Target, an SCP2 sterol-binding domain-containing protein from a Deltaproteobacteria bacterium: MPDAESIAIELYLRNQVAPRFAQIVGDAATRLEALQREVADLRAARGSIAWEIDGPGGGTWYLNIADGAMAVDTAPIEPPVMHVVQSLADWQRFAAGATTPGFLGGSNSGRAFGKTRIDRLKTIKGSVRFVITSLPDGGEWALVTRFGSGPFLAEPQTTVTLDAAVMRQMQSGEINPQLAFMQGQVKIAGDAGLAMQLGMALFL

Starting minibinder: SKFLAALFVMLGQMPEEGRLKVFKFYRDNPELLPPEVVYKFADLSIEVLEGSDADPEYIKEAIEALEGVKERYEELKKQ

Modelled complex:
């Protein structure tokens, strides 16, 4: 007959060790299903982004998203969901940085230009100026993006200002949003409703 | 409000793990949200999550945290 130590060992193995393996397998299966949904979302994405650079050497390029790919072209495949306008100088500072804002395809899970996000962005109308401040050289870069159709407004309805280091910390998940707001590291000027709509569209 | 707009802009820049940490932070500290923001923050976030293709376990955990924000806020009002 088994003694008390033999029974205690068996109960530990049956109740503590064995179920942990099943949990590990279940967790892995769940992650696999989530990645499959993400890939399907990315492959289903369709849209155009216009990127206009002002000044000598500038021009307008279109980022055309279809069939799981992005092509850079001189014409859109459909009316652009976003029309980005940036000076050459600001573009040079933007391009030198490692961090891309989420609304421009910055990835927190590879979903920046998936179908769900693009479809949500298509419901937005308005102009937003983004200013990224406190770059390593102490400077800043900016751009203006128009969502929806219609004339490009001379002045944006909303300005969103983000500290560069704070933006990187947000994209790594290592920031307290309340503290960042209270310290003026994230600022909203103008139409707060438009900024909120954009934030909600990117929130996936 | 500008705070609510800033909060959603920031959440839009975060990965899922970071957003979940924010939801749990405000569940545990609902008094740090302006009173007029509490229900809007929770309810709009839940609406976004319910329309999401994200991992169902993440969505469940996030919604539980956001419902917790409202529940904990109501408990504080009684004190």
């Amino acid at each position: 007959m088994p003694d008390a130590e033999s029974i205690a060992i068996e109960l530990y193995l049956r109740n503590q060790v064995a179920p942990r393996f099943a949990q590990i397998v279940g967790d892995a299966a769940t992650r696999l299903e989530a990645l499959q949904r993400e890939v399907a979302d990315l492959r289903a994405a369709r849209g155009s982004i216009a990127w206009e650079i002002d000044g000598p050497g500038g021009g307008t390029w279109y980022l055309n998203i279809a069939d799981g790919a992005m092509a850079v072209d001189t014409a859109p495949i459909e009316p652009p969901v976003m029309h980005v306008v940036q000076s050459l100088a600001d573009w040079q500072r933007f391009a030198a940085g490692a961090t891309t804002p989420g609304f421009l395809g910055g990835s927190n899970s590879g979903r920046a230009f998936g179908k769900t996000r693009i479809d949500r962005l298509k419901t937005i109308k308005g102009s937003v100026r983004f200013v990224i401040t406190s770059l390593p050289d102490g400077g800043e870069w900016a751009l203006v993006t128009r969502f929806g159709s219609g004339p490009f407004l001379a002045e944006p309805q909303t300005t969103v200002t983000l500290d560069a280091a704070v933006m990187r910390q947000m994209q790594s998940g290592e920031i307290n949003p309340q503290l960042a707001f209270m310290q003026g590291q994230v600022k909203i000027a103008g139409d707060a409703g438009l900024a909120m709509q954009l934030g909600m569209a990117l929130f996936l | 409000s500008k705070f609510l707009a800033a909060l959603f802009v920031m959440l839009g820049q975060m990965p899922e793990e970071g957003r979940l940490k924010v939801f749990k932070f405000y569940r545990d500290n609902p008094e740090l949200l302006p009173p007029e923001v509490v229900y809007k923050f929770a309810d709009l976030s839940i609406e976004v999550l319910e329309g999401s293709d994200a991992d169902p376990e993440y969505i469940k955990e996030a919604i539980e945290a956001l419902e917790g924000v409202k529940e904990r806020y109501e408990e504080l009002k009684k004190q």

All structures and effects on binding here are computed predictions, not measurements.

## Trial 1

The binder carrying p.Lys2Asp, p.Ala5Phe, p.Lys21Asn and p.Ala54Gln is predicted to bind far more loosely than the starting design. No reliable pose emerges. Binder Ala5 originally rests against target Ala192 and Met196, where phenylalanine may not fit, and binder Asn21 cannot keep lysine's salt bridge to target Glu174. Neither explanation is tested separately.

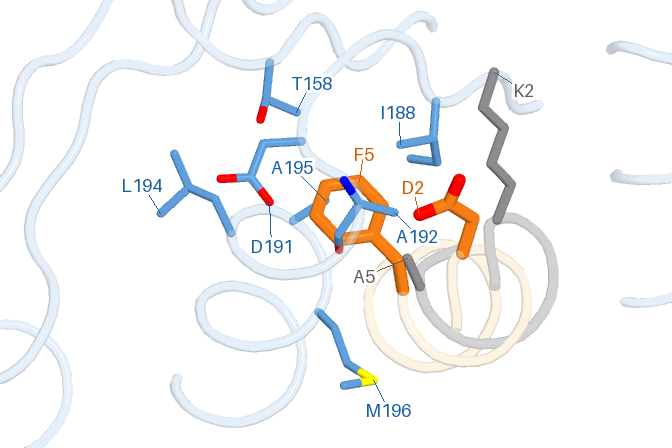
The p.Ala5Phe and p.Lys2Asp mutations, overlaid on the earlier pose near target Ile188, Ala192 and Met196, with old side chains gray, new ones orange and target residues blue. Dashes in these pictures mark polar contacts in a single prediction; a bond that most other predictions lack is treated as absent in the text.

## Trial 2

The predicted effect of p.Gly18Glu with p.Pro56Glu is that binding gets weaker. Binder Glu18 packs on target Gly173, while binder Pro15 loses that contact. Position 56 gives up its faint touch on target Arg37, and the binder's Val48 backbone loses its hydrogen bond to target Arg120. The starting design remains the running best.

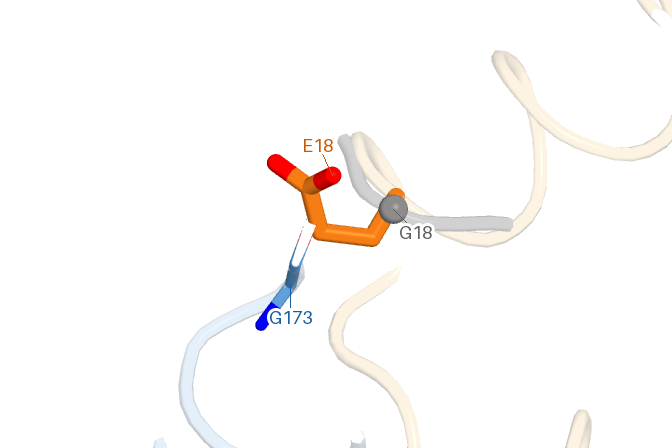
The p.Gly18Glu mutation beside target Gly173.

## Trial 3

Relative to the running best, p.Lys2Leu seems to leave predicted complex formation about the same. Lysine only grazes target Phe181, Ile188 and Ala192, whereas leucine packs on Ile188. This extra hydrophobic contact near the binder's tip apparently adds little, and the mutation is not kept.

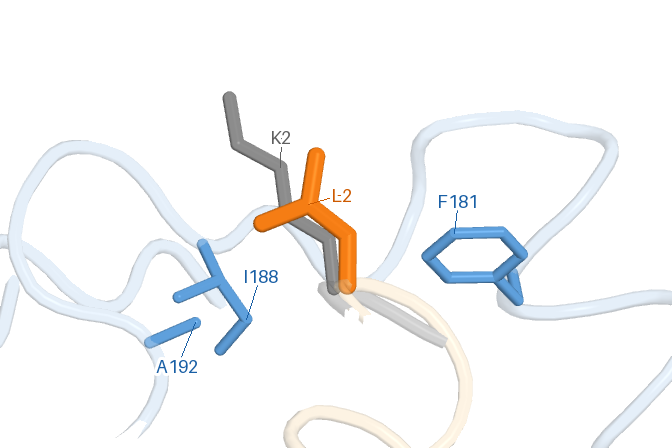
The p.Lys2Leu mutation near target Phe181, Ile188 and Ala192.

## Trial 4

Annotation for p.Gln13Met: predicted to enhance affinity. In the binder's first helix, glutamine hydrogen-bonds to the backbone of target Gly102 and packs on Met170. Methionine gives up that bond but reaches target Phe130, Leu162 and Met167 as well as Met170. A flexible, nonpolar side chain probably suits this greasy pocket better than an amide. The variant becomes the running best.

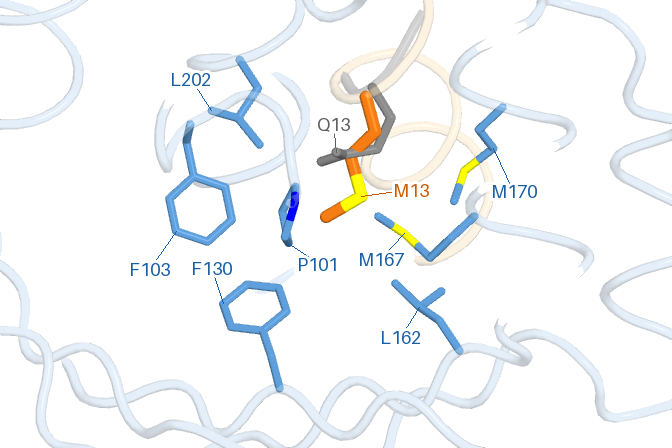
The p.Gln13Met mutation among target Phe130, Leu162, Met167 and Met170.

## Trial 5

The variant with p.Lys2Tyr, p.Ala6Asp, p.Val9Lys and p.Gly51Leu shows a large computed loss in affinity. It has no dependable pose. In the running best, binder Ala6 packs on target Phe181 and Ile188, and binder Val9 on target Ala195. Burying charges against these nonpolar residues is a plausible cause, though the other mutations may contribute.

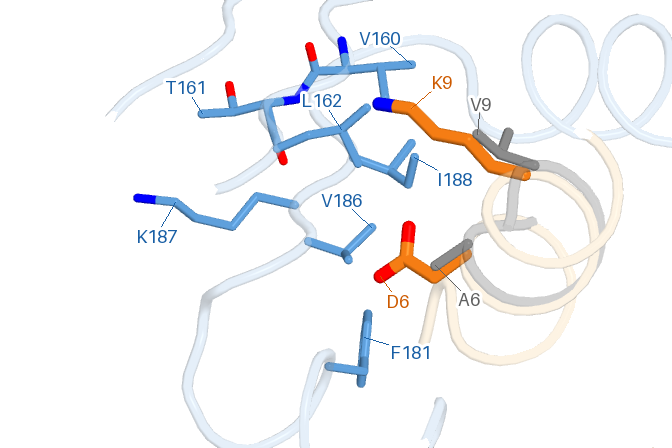
The p.Ala6Asp and p.Val9Lys mutations, overlaid on the earlier pose near target Phe181, Val186 and Ile188.

## Trial 6

With p.Gly12Ala and p.Glu16Leu, the design is predicted to be a looser binder than the running best. The new methyl at binder position 12 packs on target Leu202, while position 16 makes no lasting contact as either residue. Binder Met13 loses target Met170, and binder Leu49 loses target Phe203, so small shifts elsewhere may outweigh the added packing.

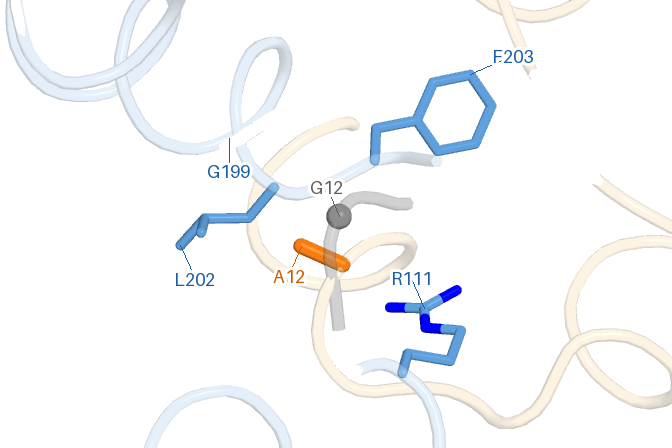
The p.Gly12Ala mutation near target Gly199, Leu202 and Phe203.

## Trial 7

With p.Ala5Leu and p.Met13Ile, binding is predicted to get much weaker. The complex cannot be placed with confidence. Leucine may crowd target Ala192 and Met196, and the shorter, branched isoleucine may miss methionine's reach toward target Phe130 and Leu162. Either or both could be responsible.

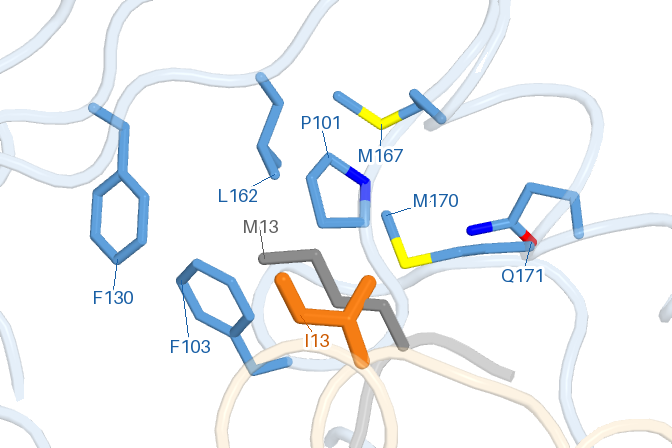
The p.Met13Ile mutation near target Phe130, Leu162, Met167 and Met170.

## Trial 8

Against the running best, p.Gly18Asn appears to leave modelled complex formation essentially unaffected. Where glycine only brushes target Gly173, asparagine packs on it and hydrogen-bonds to the backbone of target Met170 and Gln171. These bonds may merely repay the cost of displacing water. The mutation is not carried forward.

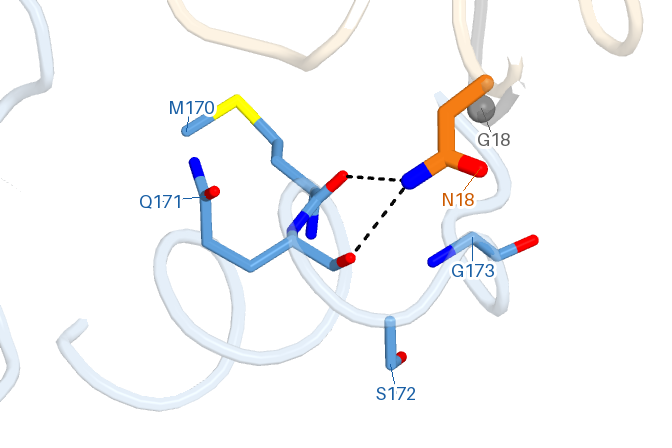
The p.Gly18Asn mutation beside target Met170, Gln171 and Gly173.

## Trial 9

Annotation for p.Met10Thr, p.Met14Phe, p.Ala54Gly and p.Tyr58Leu: predicted to reduce affinity sharply. Binder Thr10 keeps target Met170 and picks up Phe181, but loses methionine's contacts with Pro177 and Val186. Binder Phe14 retains target Met170 and Ile175, while positions 54 and 58 lose only glancing contacts. Poorer filling at position 10 is a reasonable but unisolated suspect.

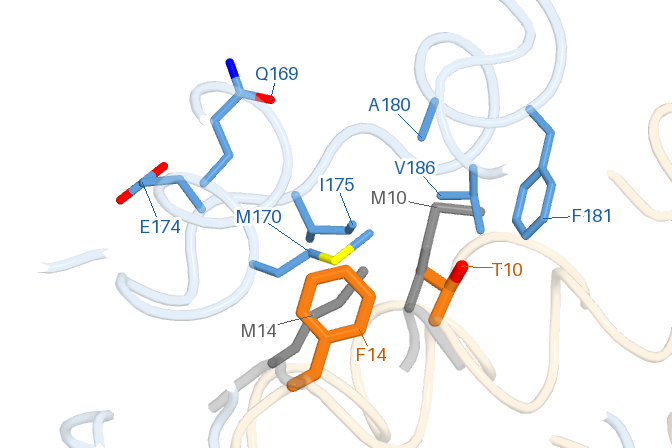
The p.Met14Phe and p.Met10Thr mutations near target Met170, Ile175, Phe181 and Val186.

## Trial 10

The variant combining p.Leu7Ala, p.Gly18Asp, p.Leu32His and p.Leu44Phe gives a steep drop in predicted affinity. Its placement is uncertain. In the running best, binder Leu7 covers target Pro177, binder Leu44 meets target Met200, and the binder's Leu32 backbone bonds to target Gln178. Resizing hydrophobic side chains could upset the interface or the binder's own fold.

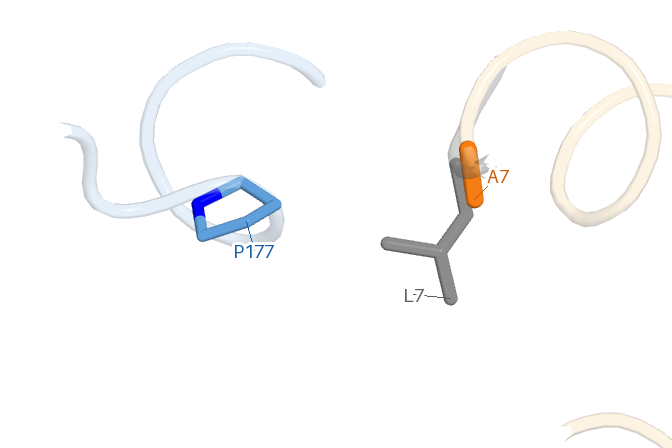
The p.Leu7Ala mutation, overlaid on the earlier pose beside target Pro177.

## Trial 11

The p.Ser45Met binder is modelled as holding the target less tightly than the running best. Both serine and methionine pack on target Phe203 from the binder's third helix. However, binder Phe8 now loses Phe203, and binder Met13 loses target Met170. The longer side chain may displace useful packing without finding a new partner.

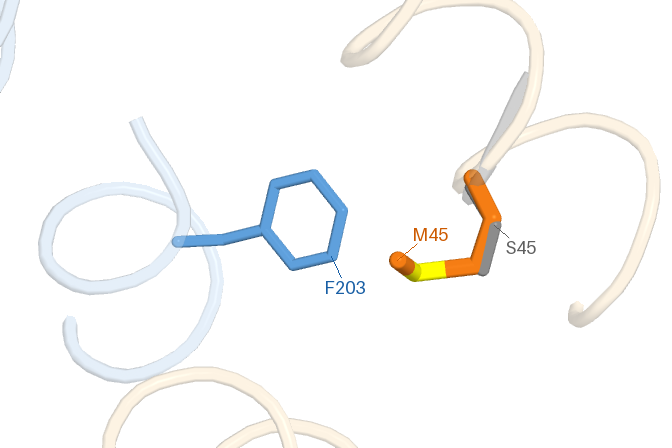
The p.Ser45Met mutation beside target Phe203.

## Trial 12

Together, p.Gly12Ala and p.Gly18Glu are predicted to weaken binding. Binder Ala12 packs on target Gly199 and Leu202, and binder Glu18 on target Gly173. Meanwhile, binder Val9 loses target Ala195, and binder Met13 loses target Phe130. Each mutation has appeared in an earlier unfavorable pair, so blame remains unassigned.

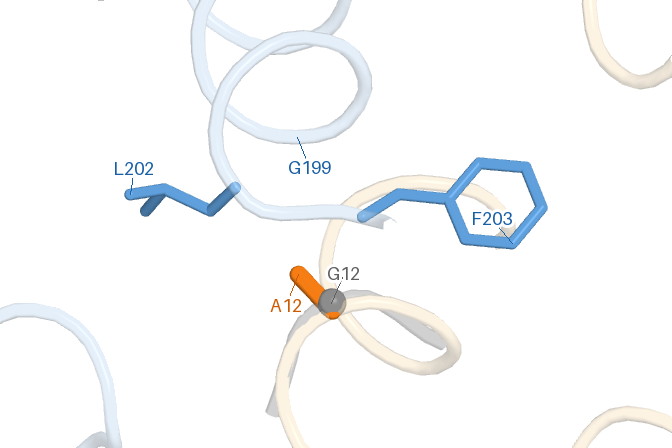
The p.Gly12Ala mutation against target Gly199, Leu202 and Phe203.

## Trial 13

Compared with the running best, p.Leu4Phe is predicted to disfavor complex formation. Both leucine and phenylalanine at this binder position pack on target Met196, and the contacts do not explain the decline.

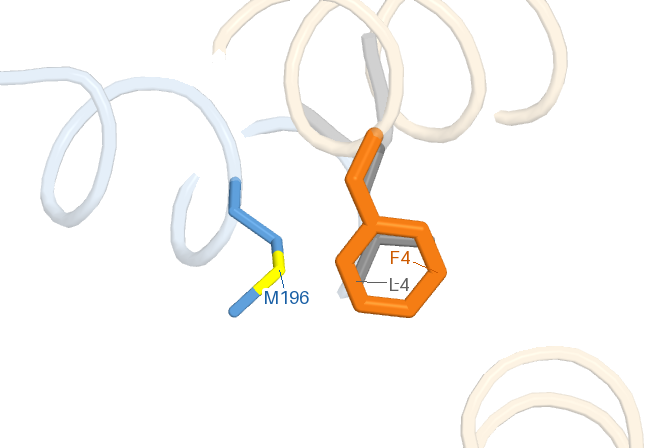
The p.Leu4Phe mutation beside target Met196.

## Trial 14

Annotation for p.Ala5Glu, p.Met10Leu, p.Leu32Arg and p.Ser52Phe: strongly affinity-reducing in the prediction. No trustworthy pose results. Glutamate would put a charge against target Ala192 and Met196, and leucine may fit target Met170, Pro177 and Val186 less well than methionine. Every replacement of binder Ala5 so far accompanies a lost pose, though always alongside other mutations.

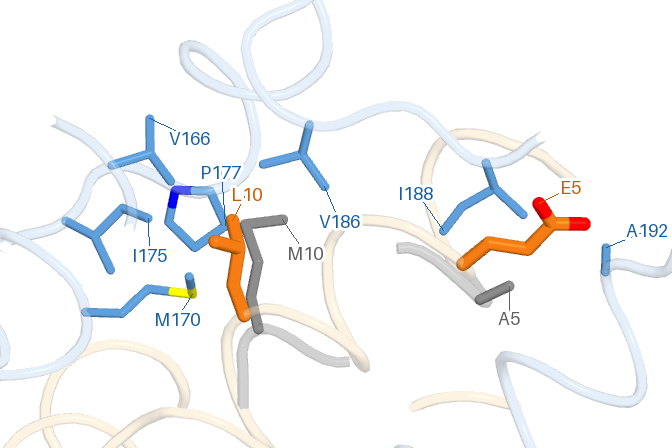
The p.Ala5Glu and p.Met10Leu mutations, overlaid on the earlier pose near target Met170, Pro177, Val186 and Ala192.

## Trial 15

The variant with p.Gly12Ala, p.Glu16Leu, p.Arg19Ile and p.Ala54Val shows a computed gain in affinity. Binder Ala12 packs on target Leu202 and Phe203, and binder Leu16 grazes target Leu204. Binder Ile19 keeps packing on Phe203, giving up arginine's backbone hydrogen bonds but also its proximity to the like-charged target Arg117. Binder Val54 packs on target Arg111 and Leu204.

The first two mutations were unfavorable together in trial 6, so adding p.Arg19Ile and p.Ala54Val makes the difference, perhaps through charge relief, added packing or both. All four enter the running best.

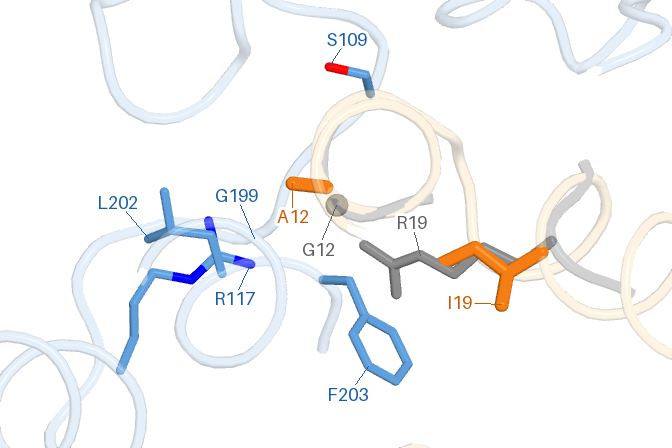
The p.Gly12Ala and p.Arg19Ile mutations near target Arg117, Leu202 and Phe203.

## Trial 16

With p.Gly18Asn and p.Leu49Ala, the design is predicted to bind more tightly than the running best. Binder Asn18 again bonds to the backbone of target Met170 and Gln171. Shortening binder Leu49 loosens its contact with target Leu204, while binder Met13 gains target Pro101 and regains Phe130. Since p.Gly18Asn was neutral on an earlier background, the gain may depend on Ala49 or on the changed surroundings. Both mutations are kept.

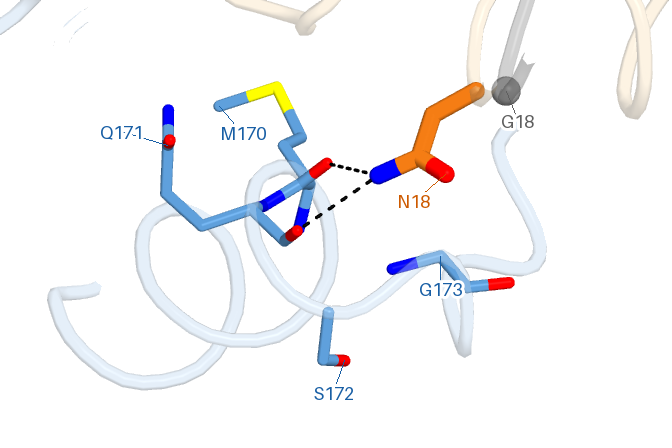
The p.Gly18Asn mutation near target Met170, Gln171, Ser172 and Gly173.

## The overall best design

Final sequence: SKFLAALFVMLAMMPLENILKVFKFYRDNPELLPPEVVYKFADLSIEVAEGSDVDPEYIKEAIEALEGVKERYEELKKQ

This design carries p.Gly12Ala, p.Gln13Met, p.Glu16Leu, p.Gly18Asn, p.Arg19Ile, p.Leu49Ala and p.Ala54Val. It has a confidently modelled interface and is predicted to bind far better than the start.

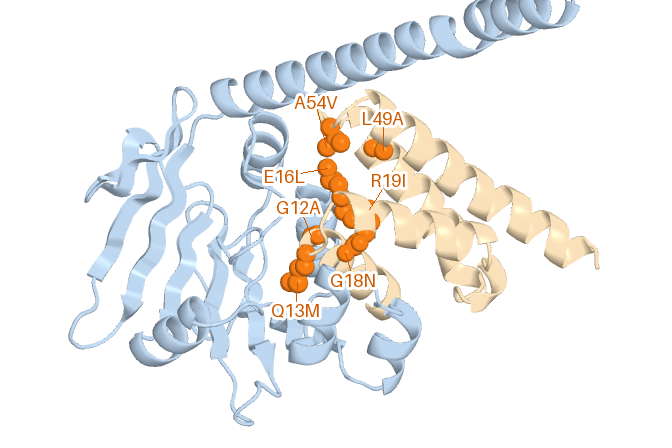
The final complex, with the target pale blue, the binder pale orange and side chains that differ from the start as orange spheres.

## What this target wants

The predictions favor a largely nonpolar first helix. Small binder residues Ala5, Ala6 and Val9 lie against target Ala192, Ile188 and Ala195, respectively. Larger ones, Phe3, Leu7, Phe8 and Met10, cover target Phe181, Pro177, Met196 and Val186. The best-isolated predicted gain is a long, flexible methionine at binder position 13, in the pocket around target Phe130, Leu162 and Met167.

Around target Phe203 and Leu204, the predictions favor modest hydrophobic side chains in combination: binder Ala12, Ile19, Ala49 and Val54. At binder position 18, a neutral amide can bond to the target backbone, though it brings no predicted gain alone.

The predictions disfavor phenylalanine at binder position 4 and methionine at 45. Less certainly, because the mutations came in groups, they argue against bulk at binder position 5, charges at 5, 6 or 9, acidic residues at 18, and replacing the methionines at 10 and 13.